# Molecular recognition of a MaoC/PaaZ domain by a minibinder

An exposed strand edge offers backbone hydrogen bonds, while a helical face asks for side chains of complementary shape and polarity. A binder covering both must satisfy each without disturbing the other. This is the problem posed by a site on the MaoC/PaaZ C-terminal domain-containing protein from Bacillaceae. All structures and outcomes here are computed, and none has experimental confirmation.

Target sequence: MVKEWNELQLDEELEFVTPPIEKVQLVKYSGAAGDYHMIHHDDEVAKEVGLPGIIVHGMFSMGVLGEFVSQIVGNHGFVSDLQVRFIGMVFPGQSLTCRAKVVGKSESKKKVDFEVTAEVTSDKIASEGNVSAIYFS

Starting binder, 66 residues: SELERLIAEIKKGSSIEGDSARPTGEAAQFAITLIKWVENGMSEEDALAFLKESIKKVRAYKKANQ

Modelled complex:
Amino acid sequence: MVKEWNELQLDEELEFVTPPIEKVQLVKYSGAAGDYHMIHHDDEVAKEVGLPGIIVHGMFSMGVLGEFVSQIVGNHGFVSDLQVRFIGMVFPGQSLTCRAKVVGKSESKKKVDFEVTAEVTSDKIASEGNVSAIYFS
Amino acid sequence: SELERLIAEIKKGSSIEGDSARPTGEAAQFAITLIKWVENGMSEEDALAFLKESIKKVRAYKKANQ
């Protein structure tokens, strides 16, 4: 999965599928992120506000997309910018299918721009956005 | 833990606008590191090392591009 600068081509698309997201991961994430909203931990509270059950944090799925690009870049650079729009809900037990498409490369800045998506099914987008990475060489 | 404390301190700088978010620079590193620690099973020690190193990279880049 790690790609050097010259191994990334415009319009190239990379894919990563997460393991099923577990409830214990949501508890750990909430503690570290300081987001204790009960819609992530209590099915009845989630249902009271109109959700079908507890949901994964939107910021969790954004982090997954950023981390995917971080894996692609490896030690050759770093993720410099991450912008994500939250579209659909993610539930415990689901996996995210992440895709990253190279949409820009700047030789002068050594910057790669990715369009990214996270899907819970082939037709259900949870999040979409852009991730930029800076390469050292 | 040190990792949790550092994440909490810099989370204050993240911007969330309606149904979207755009962490940049150091905030992006925290968002990524959280997933490495929480989802990918990276140890707290290794996640902290990753965060510290990635913060150094961000700061060096910003300084070089002032």

The binder has three helices, with a short strand between the first two. Each variant is compared with the parent, the best design so far. Residues belong to the binder unless identified as the target's.

## 1. Positions 21, 29 and 38

With leucine in place of Ala21, phenylalanine in place of Gln29 and glutamine in place of Val38, the predicted interaction suffers greatly. Leu21, on the strand, reaches target Met59 and Met62, but Phe29 cannot reproduce glutamine's hydrogen bond to the target Val79 backbone. Gln38 trades target Gln25, Lys28 and Tyr29 for Ala32. Backbone bonds to target Ser80 and Leu82 also disappear, suggesting that the added bulk disturbs strand pairing.

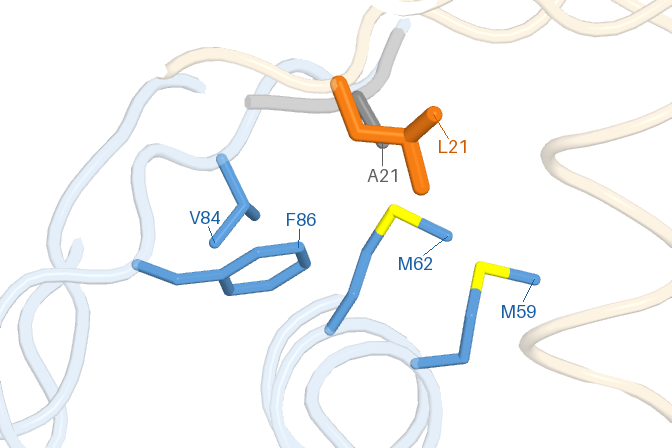
Leucine in place of Ala21 near target Met59, Met62 and Phe86, with the old side chain gray, the new one orange and target residues blue. Throughout, dashed lines are the polar contacts of just the one model drawn; the text counts only contacts that most of the models share.

## 2. Positions 4, 19 and 61

Given aspartate in place of Glu4, glutamate in place of Asp19 and arginine in place of Tyr61, the binder is predicted to bind far more weakly. No reliable pose emerges. In the parent, Tyr61 of the third helix lies against target Phe78 and Ile134, a nonpolar patch that may poorly accommodate a charge.

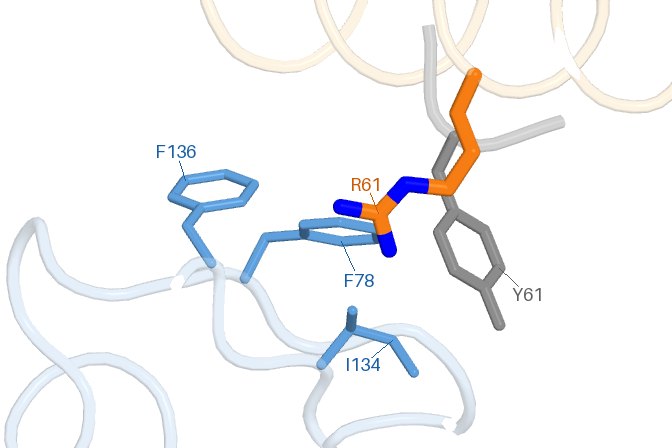
Arginine in place of Tyr61, overlaid on the parent's pose, with target Phe78, Ile134 and Phe136.

## 3. Positions 7, 19 and 28

If the binder receives lysine in place of Ile7, glutamate in place of Asp19 and valine in place of Ala28, its complex is expected to form more readily. Val28, in the second helix, rests against target Val79 and Leu82, where alanine only grazed Val79. Lys7 meets target Ala33, and Glu19 preserves the loop's backbone bond to target Phe86. Fuller nonpolar packing plausibly offsets the contacts Pro23 loses with target Leu82, although no edit is isolated. All three are carried forward.

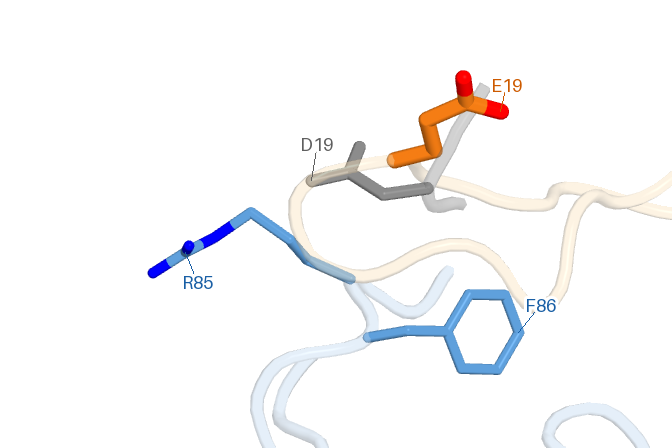
Glutamate in place of Asp19 beside target Arg85 and Phe86.

## 4. Positions 28, 31 and 36

With threonine in place of Val28, methionine in place of Ala31 and phenylalanine in place of Lys36, predicted binding is reduced. Met31 adds packing against target Met59, Met62 and Gly63, but the more polar Thr28 lets go of target Val79. Phe36 still touches target Glu67, yet can form neither lysine's salt bridge to it nor the hydrogen bond to target Ser70. These losses may outweigh the new packing.

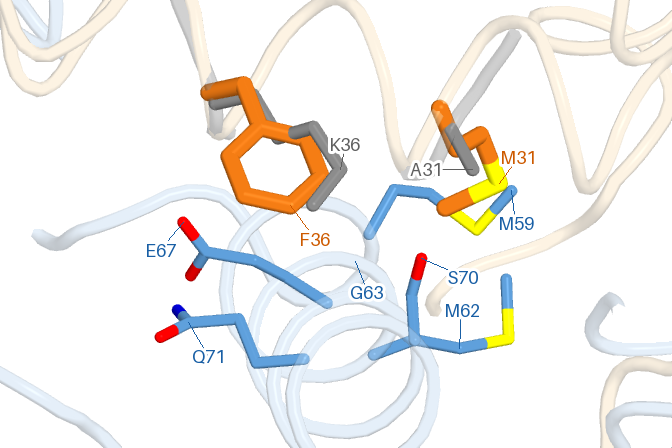
Phenylalanine in place of Lys36 and methionine in place of Ala31, with target Met59, Met62, Glu67 and Ser70.

## 5. Positions 35, 40 and 61

Introducing threonine in place of Ile35, glycine in place of Asn40 and phenylalanine in place of Tyr61 should, by the prediction, make binding much weaker. Thr35 no longer reaches target Phe60, and Gly40 gives up the hydrogen bond to target Glu67. Phe61 retains both of tyrosine's partners, so the two second-helix edits are the likelier cause.

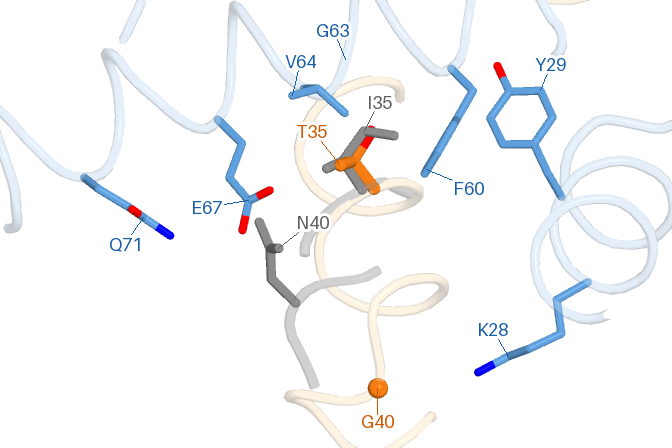
Threonine in place of Ile35 and glycine in place of Asn40, with target Lys28, Phe60, Val64 and Glu67.

## 6. Positions 7, 20 and 37

The variant with leucine in place of Lys7, threonine in place of Ser20 and tyrosine in place of Trp37 underperforms the parent in the model. Leu7 loses target Ala33, and the smaller ring of Tyr37 keeps target Lys28 but not Ala32. Thr20 gains target Gln83, while a nearby backbone bond from Gly18 to target Phe86 disappears. The cost may be spread among these changes.

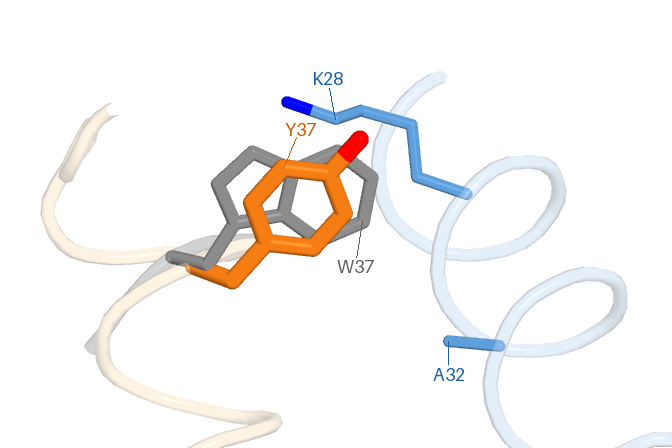
Tyrosine in place of Trp37 beside target Lys28 and Ala32.

## 7. Positions 22, 36 and 40

With methionine in place of Arg22, aspartate in place of Lys36 and proline in place of Asn40, the modelled interaction suffers severely. The binder cannot be placed with confidence. The edits remove the cations that paired with target Asp81 and Glu67, and Asp36 would confront Glu67 with a like charge. Proline may also distort the helix.

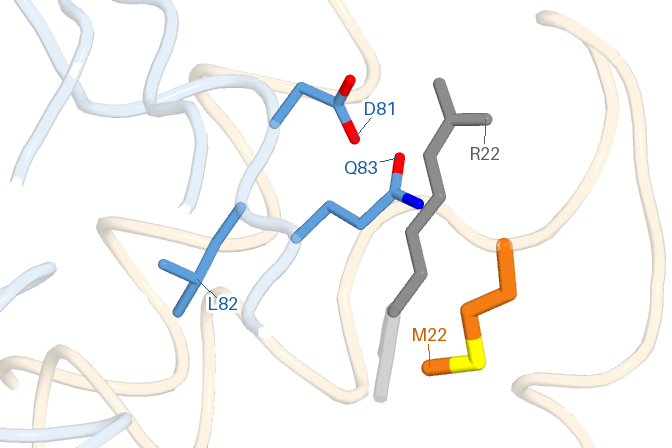
Methionine in place of Arg22, overlaid on the parent's pose, with target Asp81, Leu82 and Gln83.

## 8. Positions 13, 32 and 57

With tyrosine in place of Gly13, methionine in place of Ile32 and tyrosine in place of Lys57, the binder is expected to bind much more weakly. Its pose is too uncertain for contacts to explain why. In the parent, Ile32 fits against target Gly66, Glu67, Ser70 and Val79, and Lys57 lies along target Phe78 and Phe136; either fit could be upset.

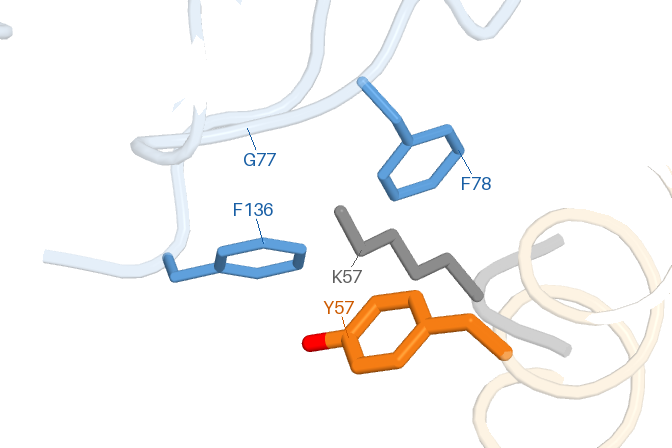
Tyrosine in place of Lys57, overlaid on the parent's pose, with target Gly77, Phe78 and Phe136.

## 9. Positions 11, 13 and 30

If the binder takes glutamine in place of Lys11, lysine in place of Gly13 and tryptophan in place of Phe30, the complex is predicted to form less readily. Gln11, in the first helix, drops the hydrogen bond to the target Gly34 backbone. Lys13 finds no steady partner, and Trp30, like phenylalanine, only brushes target Ala32. The larger side chains apparently offer nothing in compensation.

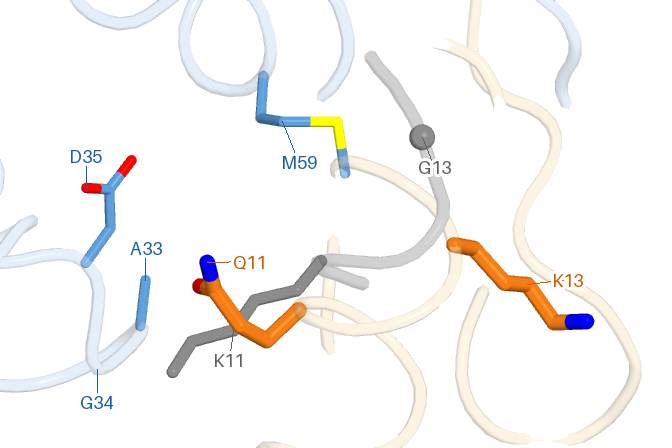
Glutamine in place of Lys11 and lysine in place of Gly13, with target Ala33, Gly34 and Met59.

## 10. Positions 13, 17 and 23

With leucine in place of Gly13, methionine in place of Glu17 and isoleucine in place of Pro23, computed binding is sharply reduced. The binder shifts, and none of the new residues holds a steady contact. Position 17 leaves target Ile87, and position 23 leaves target Met62. Every replacement of Gly13 so far accompanies a loss, perhaps because there is little room there.

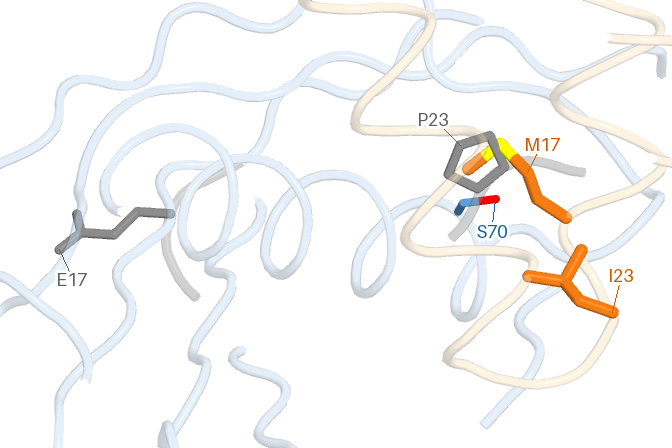
Isoleucine in place of Pro23 and methionine in place of Glu17, with the parent overlaid on the variant's pose and target Ser70 drawn.

## 11. Positions 22, 36 and 57

Introducing tyrosine in place of Arg22, asparagine in place of Lys36 and valine in place of Lys57 is expected to make binding far weaker. No dependable pose results. As in variant 7, the partners of target Asp81 and Glu67 are removed together, this time without adding an acid or a proline. This suggests that the salt bridges matter, though shortening Lys57 may contribute.

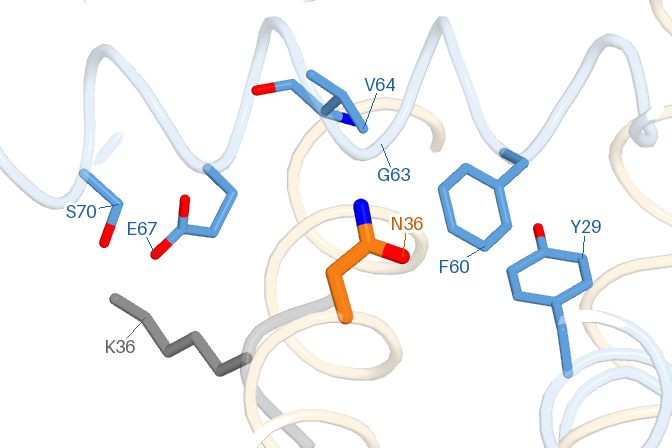
Asparagine in place of Lys36, overlaid on the parent's pose, with target Phe60, Glu67 and Ser70.

## 12. Positions 23, 38 and 39

The variant with leucine in place of Pro23, isoleucine in place of Val38 and valine in place of Glu39 is predicted to outperform the parent. Leu23 touches target Met59 as well as Met62, and its backbone bonds to target Leu82. Unlike proline, leucine has an amide hydrogen to offer a neighboring strand. The bond from Gly25 to target Ser80 also returns.

Ile38 keeps valine's partners and adds a backbone hydrogen bond to target Gln25, while Val39 presents a nonpolar group to target Phe60 instead of an acid. Better pairing and packing together probably outweigh the contacts that Trp37 loses. All three edits join the parent.

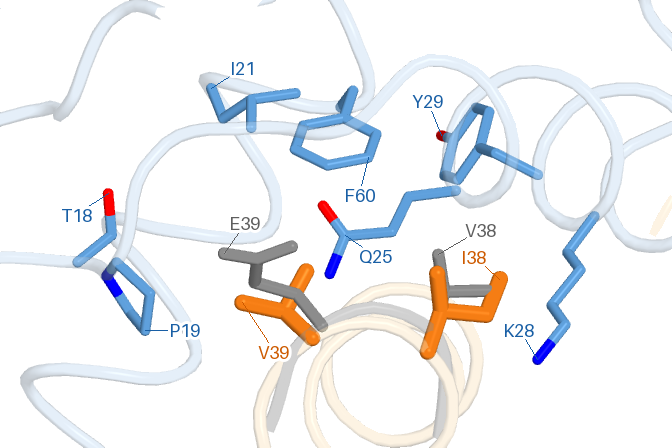
Isoleucine in place of Val38 and valine in place of Glu39, with target Gln25, Lys28, Tyr29 and Phe60.

## 13. Positions 10, 11 and 31

With leucine in place of Ile10, serine in place of Lys11 and glutamine in place of Ala31, the predicted interaction is essentially unaffected. Leu10 meets target Ala33, Ser11 exchanges the bond to target Gly34 for a backbone bond to target Ala33, and Gln31 bonds to the target Met59 backbone. However, Gly25 loses target Ser80 and Leu34 loses target Tyr29. Gains and losses seem to cancel, and the parent stays.

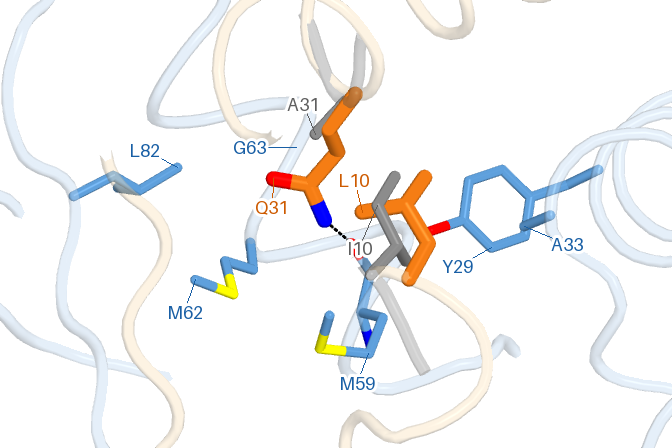
Glutamine in place of Ala31 and leucine in place of Ile10, with target Ala33, Met59, Met62 and Gly63.

## 14. Positions 22, 23 and 57

Given alanine in place of Arg22, phenylalanine in place of Leu23 and phenylalanine in place of Lys57, the binder is predicted to bind more weakly. Phe23 reproduces leucine's contacts. Ala22 forfeits the salt bridge to target Asp81, and Phe57 keeps its aromatic neighbors but loses a hydrogen bond to the target Gly77 backbone. Packing alone appears not to replace these polar links.

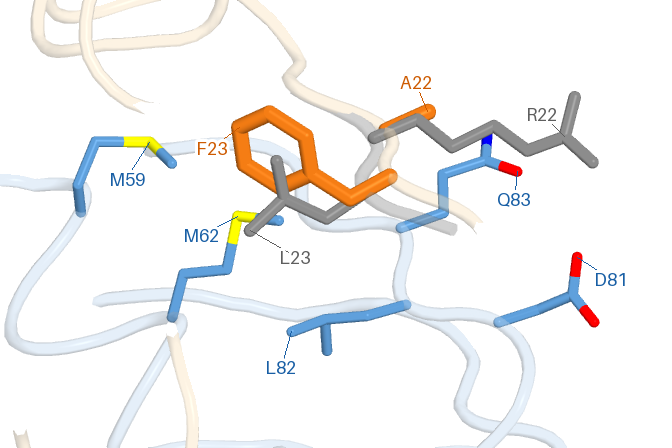
Phenylalanine in place of Leu23 and alanine in place of Arg22, with target Met59, Met62 and Asp81.

## 15. Positions 23, 30 and 36

If the binder carries phenylalanine in place of Leu23, tyrosine in place of Phe30 and histidine in place of Lys36, the modelled complex forms less readily. Tyr30 gains a hydrogen bond to the target Ala32 backbone. His36, shorter than lysine and mostly neutral, hydrogen-bonds to target Glu67 but loses the salt bridge and the link to target Ser70. That may explain the decline, although Phe23, shared with variant 14, cannot be excluded.

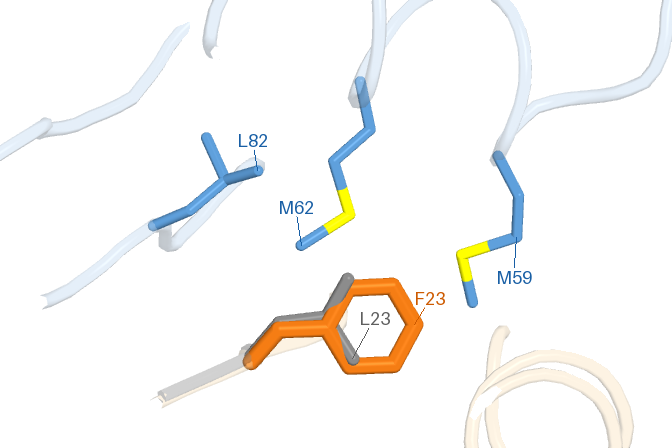
Phenylalanine in place of Leu23, with target Met59, Met62 and Leu82.

## 16. Positions 28, 32 and 34

With isoleucine in place of Val28, phenylalanine in place of Ile32 and isoleucine in place of Leu34, binding is computed to be reduced. Ile28 extends to target Ser80 and Asp81, Phe32 adds target Leu82, and Ile34 keeps leucine's partners. Lys57 slips off target Phe78, but the contacts do not clearly explain the result. Crowding beside the target strand is one possibility.

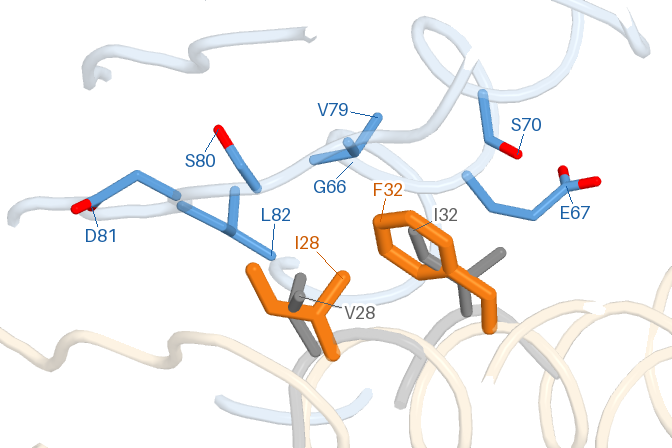
Phenylalanine in place of Ile32 and isoleucine in place of Val28, with target Gly66, Val79 and Leu82.

## 17. Positions 23, 28 and 34

Introducing aspartate in place of Leu23, isoleucine in place of Val28 and asparagine in place of Leu34 is predicted to make binding weaker. Asp23 keeps the backbone bond but loses target Met59, and Asn34 loses target Tyr29 and Ala33. Both put polar groups on largely nonpolar surfaces, where shedding water is probably costly. Ile28 again reaches target Asp81.

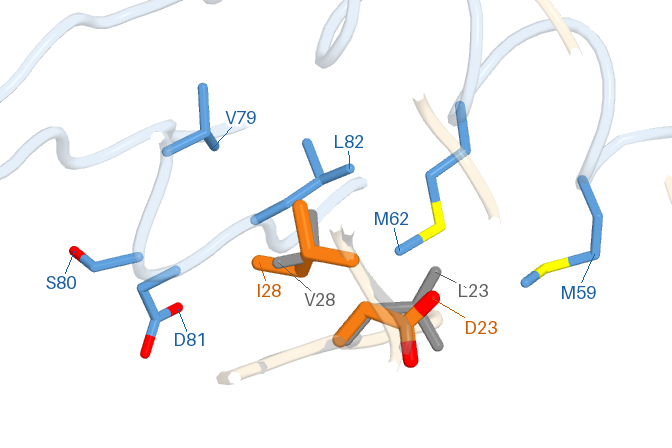
Aspartate in place of Leu23 and isoleucine in place of Val28, with target Met59, Met62, Val79 and Asp81.

## 18. Positions 11, 23 and 36

The variant with leucine in place of Lys11, threonine in place of Leu23 and glycine in place of Lys36 is expected to underperform the parent. Leu11 loses target Gly34, and Gly36 has no side chain for target Glu67 or Ser70. Thr23 still pairs with target Leu82 but reaches neither methionine. Each edit removes contacts, so any could contribute.

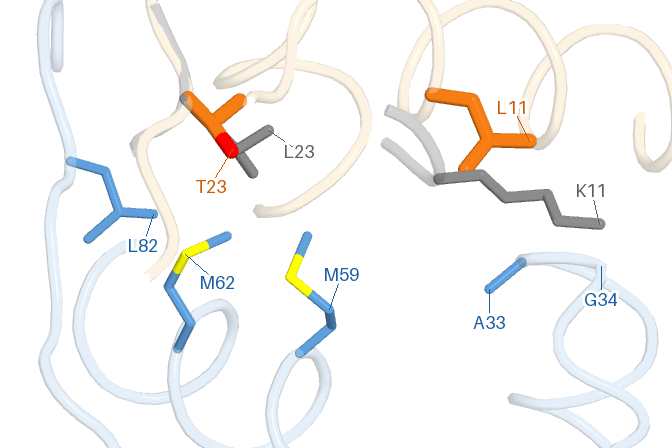
Threonine in place of Leu23 and leucine in place of Lys11, with target Gly34, Met59 and Met62.

## What the target asks of a binder

The best design is variant 12, which combines Lys7, Glu19, Leu23, Val28, Ile38 and Val39. It is predicted to bind far better than the start, with a confidently modelled interface.

Final sequence: SELERLKAEIKKGSSIEGESARLTGEAVQFAITLIKWIVNGMSEEDALAFLKESIKKVRAYKKANQ

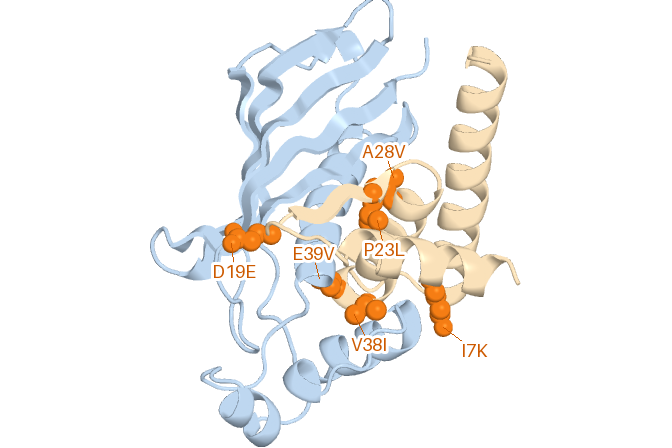
The final complex, with the target pale blue, the binder pale orange and side chains that differ from the start as orange spheres.

Because edits always come in groups, preferences at single positions remain inferences. The predictions favor a continuous backbone pairing, from Glu19, Ala21, Leu23 and Gly25 to target Phe86, Val84, Leu82 and Ser80. Beside it they favor moderately sized aliphatic side chains: Leu23 on target Met59 and Met62, and Val28 and Ile32 near target Val79. Leu34, Ile35, Ile38 and Val39 extend this packing across the target helices bearing Tyr29 and Phe60, while Tyr61 supplies a ring for target Phe78 and Ile134.

The favored polar anchors are long cations, Arg22 for target Asp81 and Lys36 for target Glu67, supported by hydrogen bonds from Gln29, Asn40 and Lys57. The predictions argue against removing those cations, placing polar groups at positions 23, 34 or 35, and adding bulk at positions 13, 21 or 32. At this site, extra contacts alone do not ensure better predicted binding.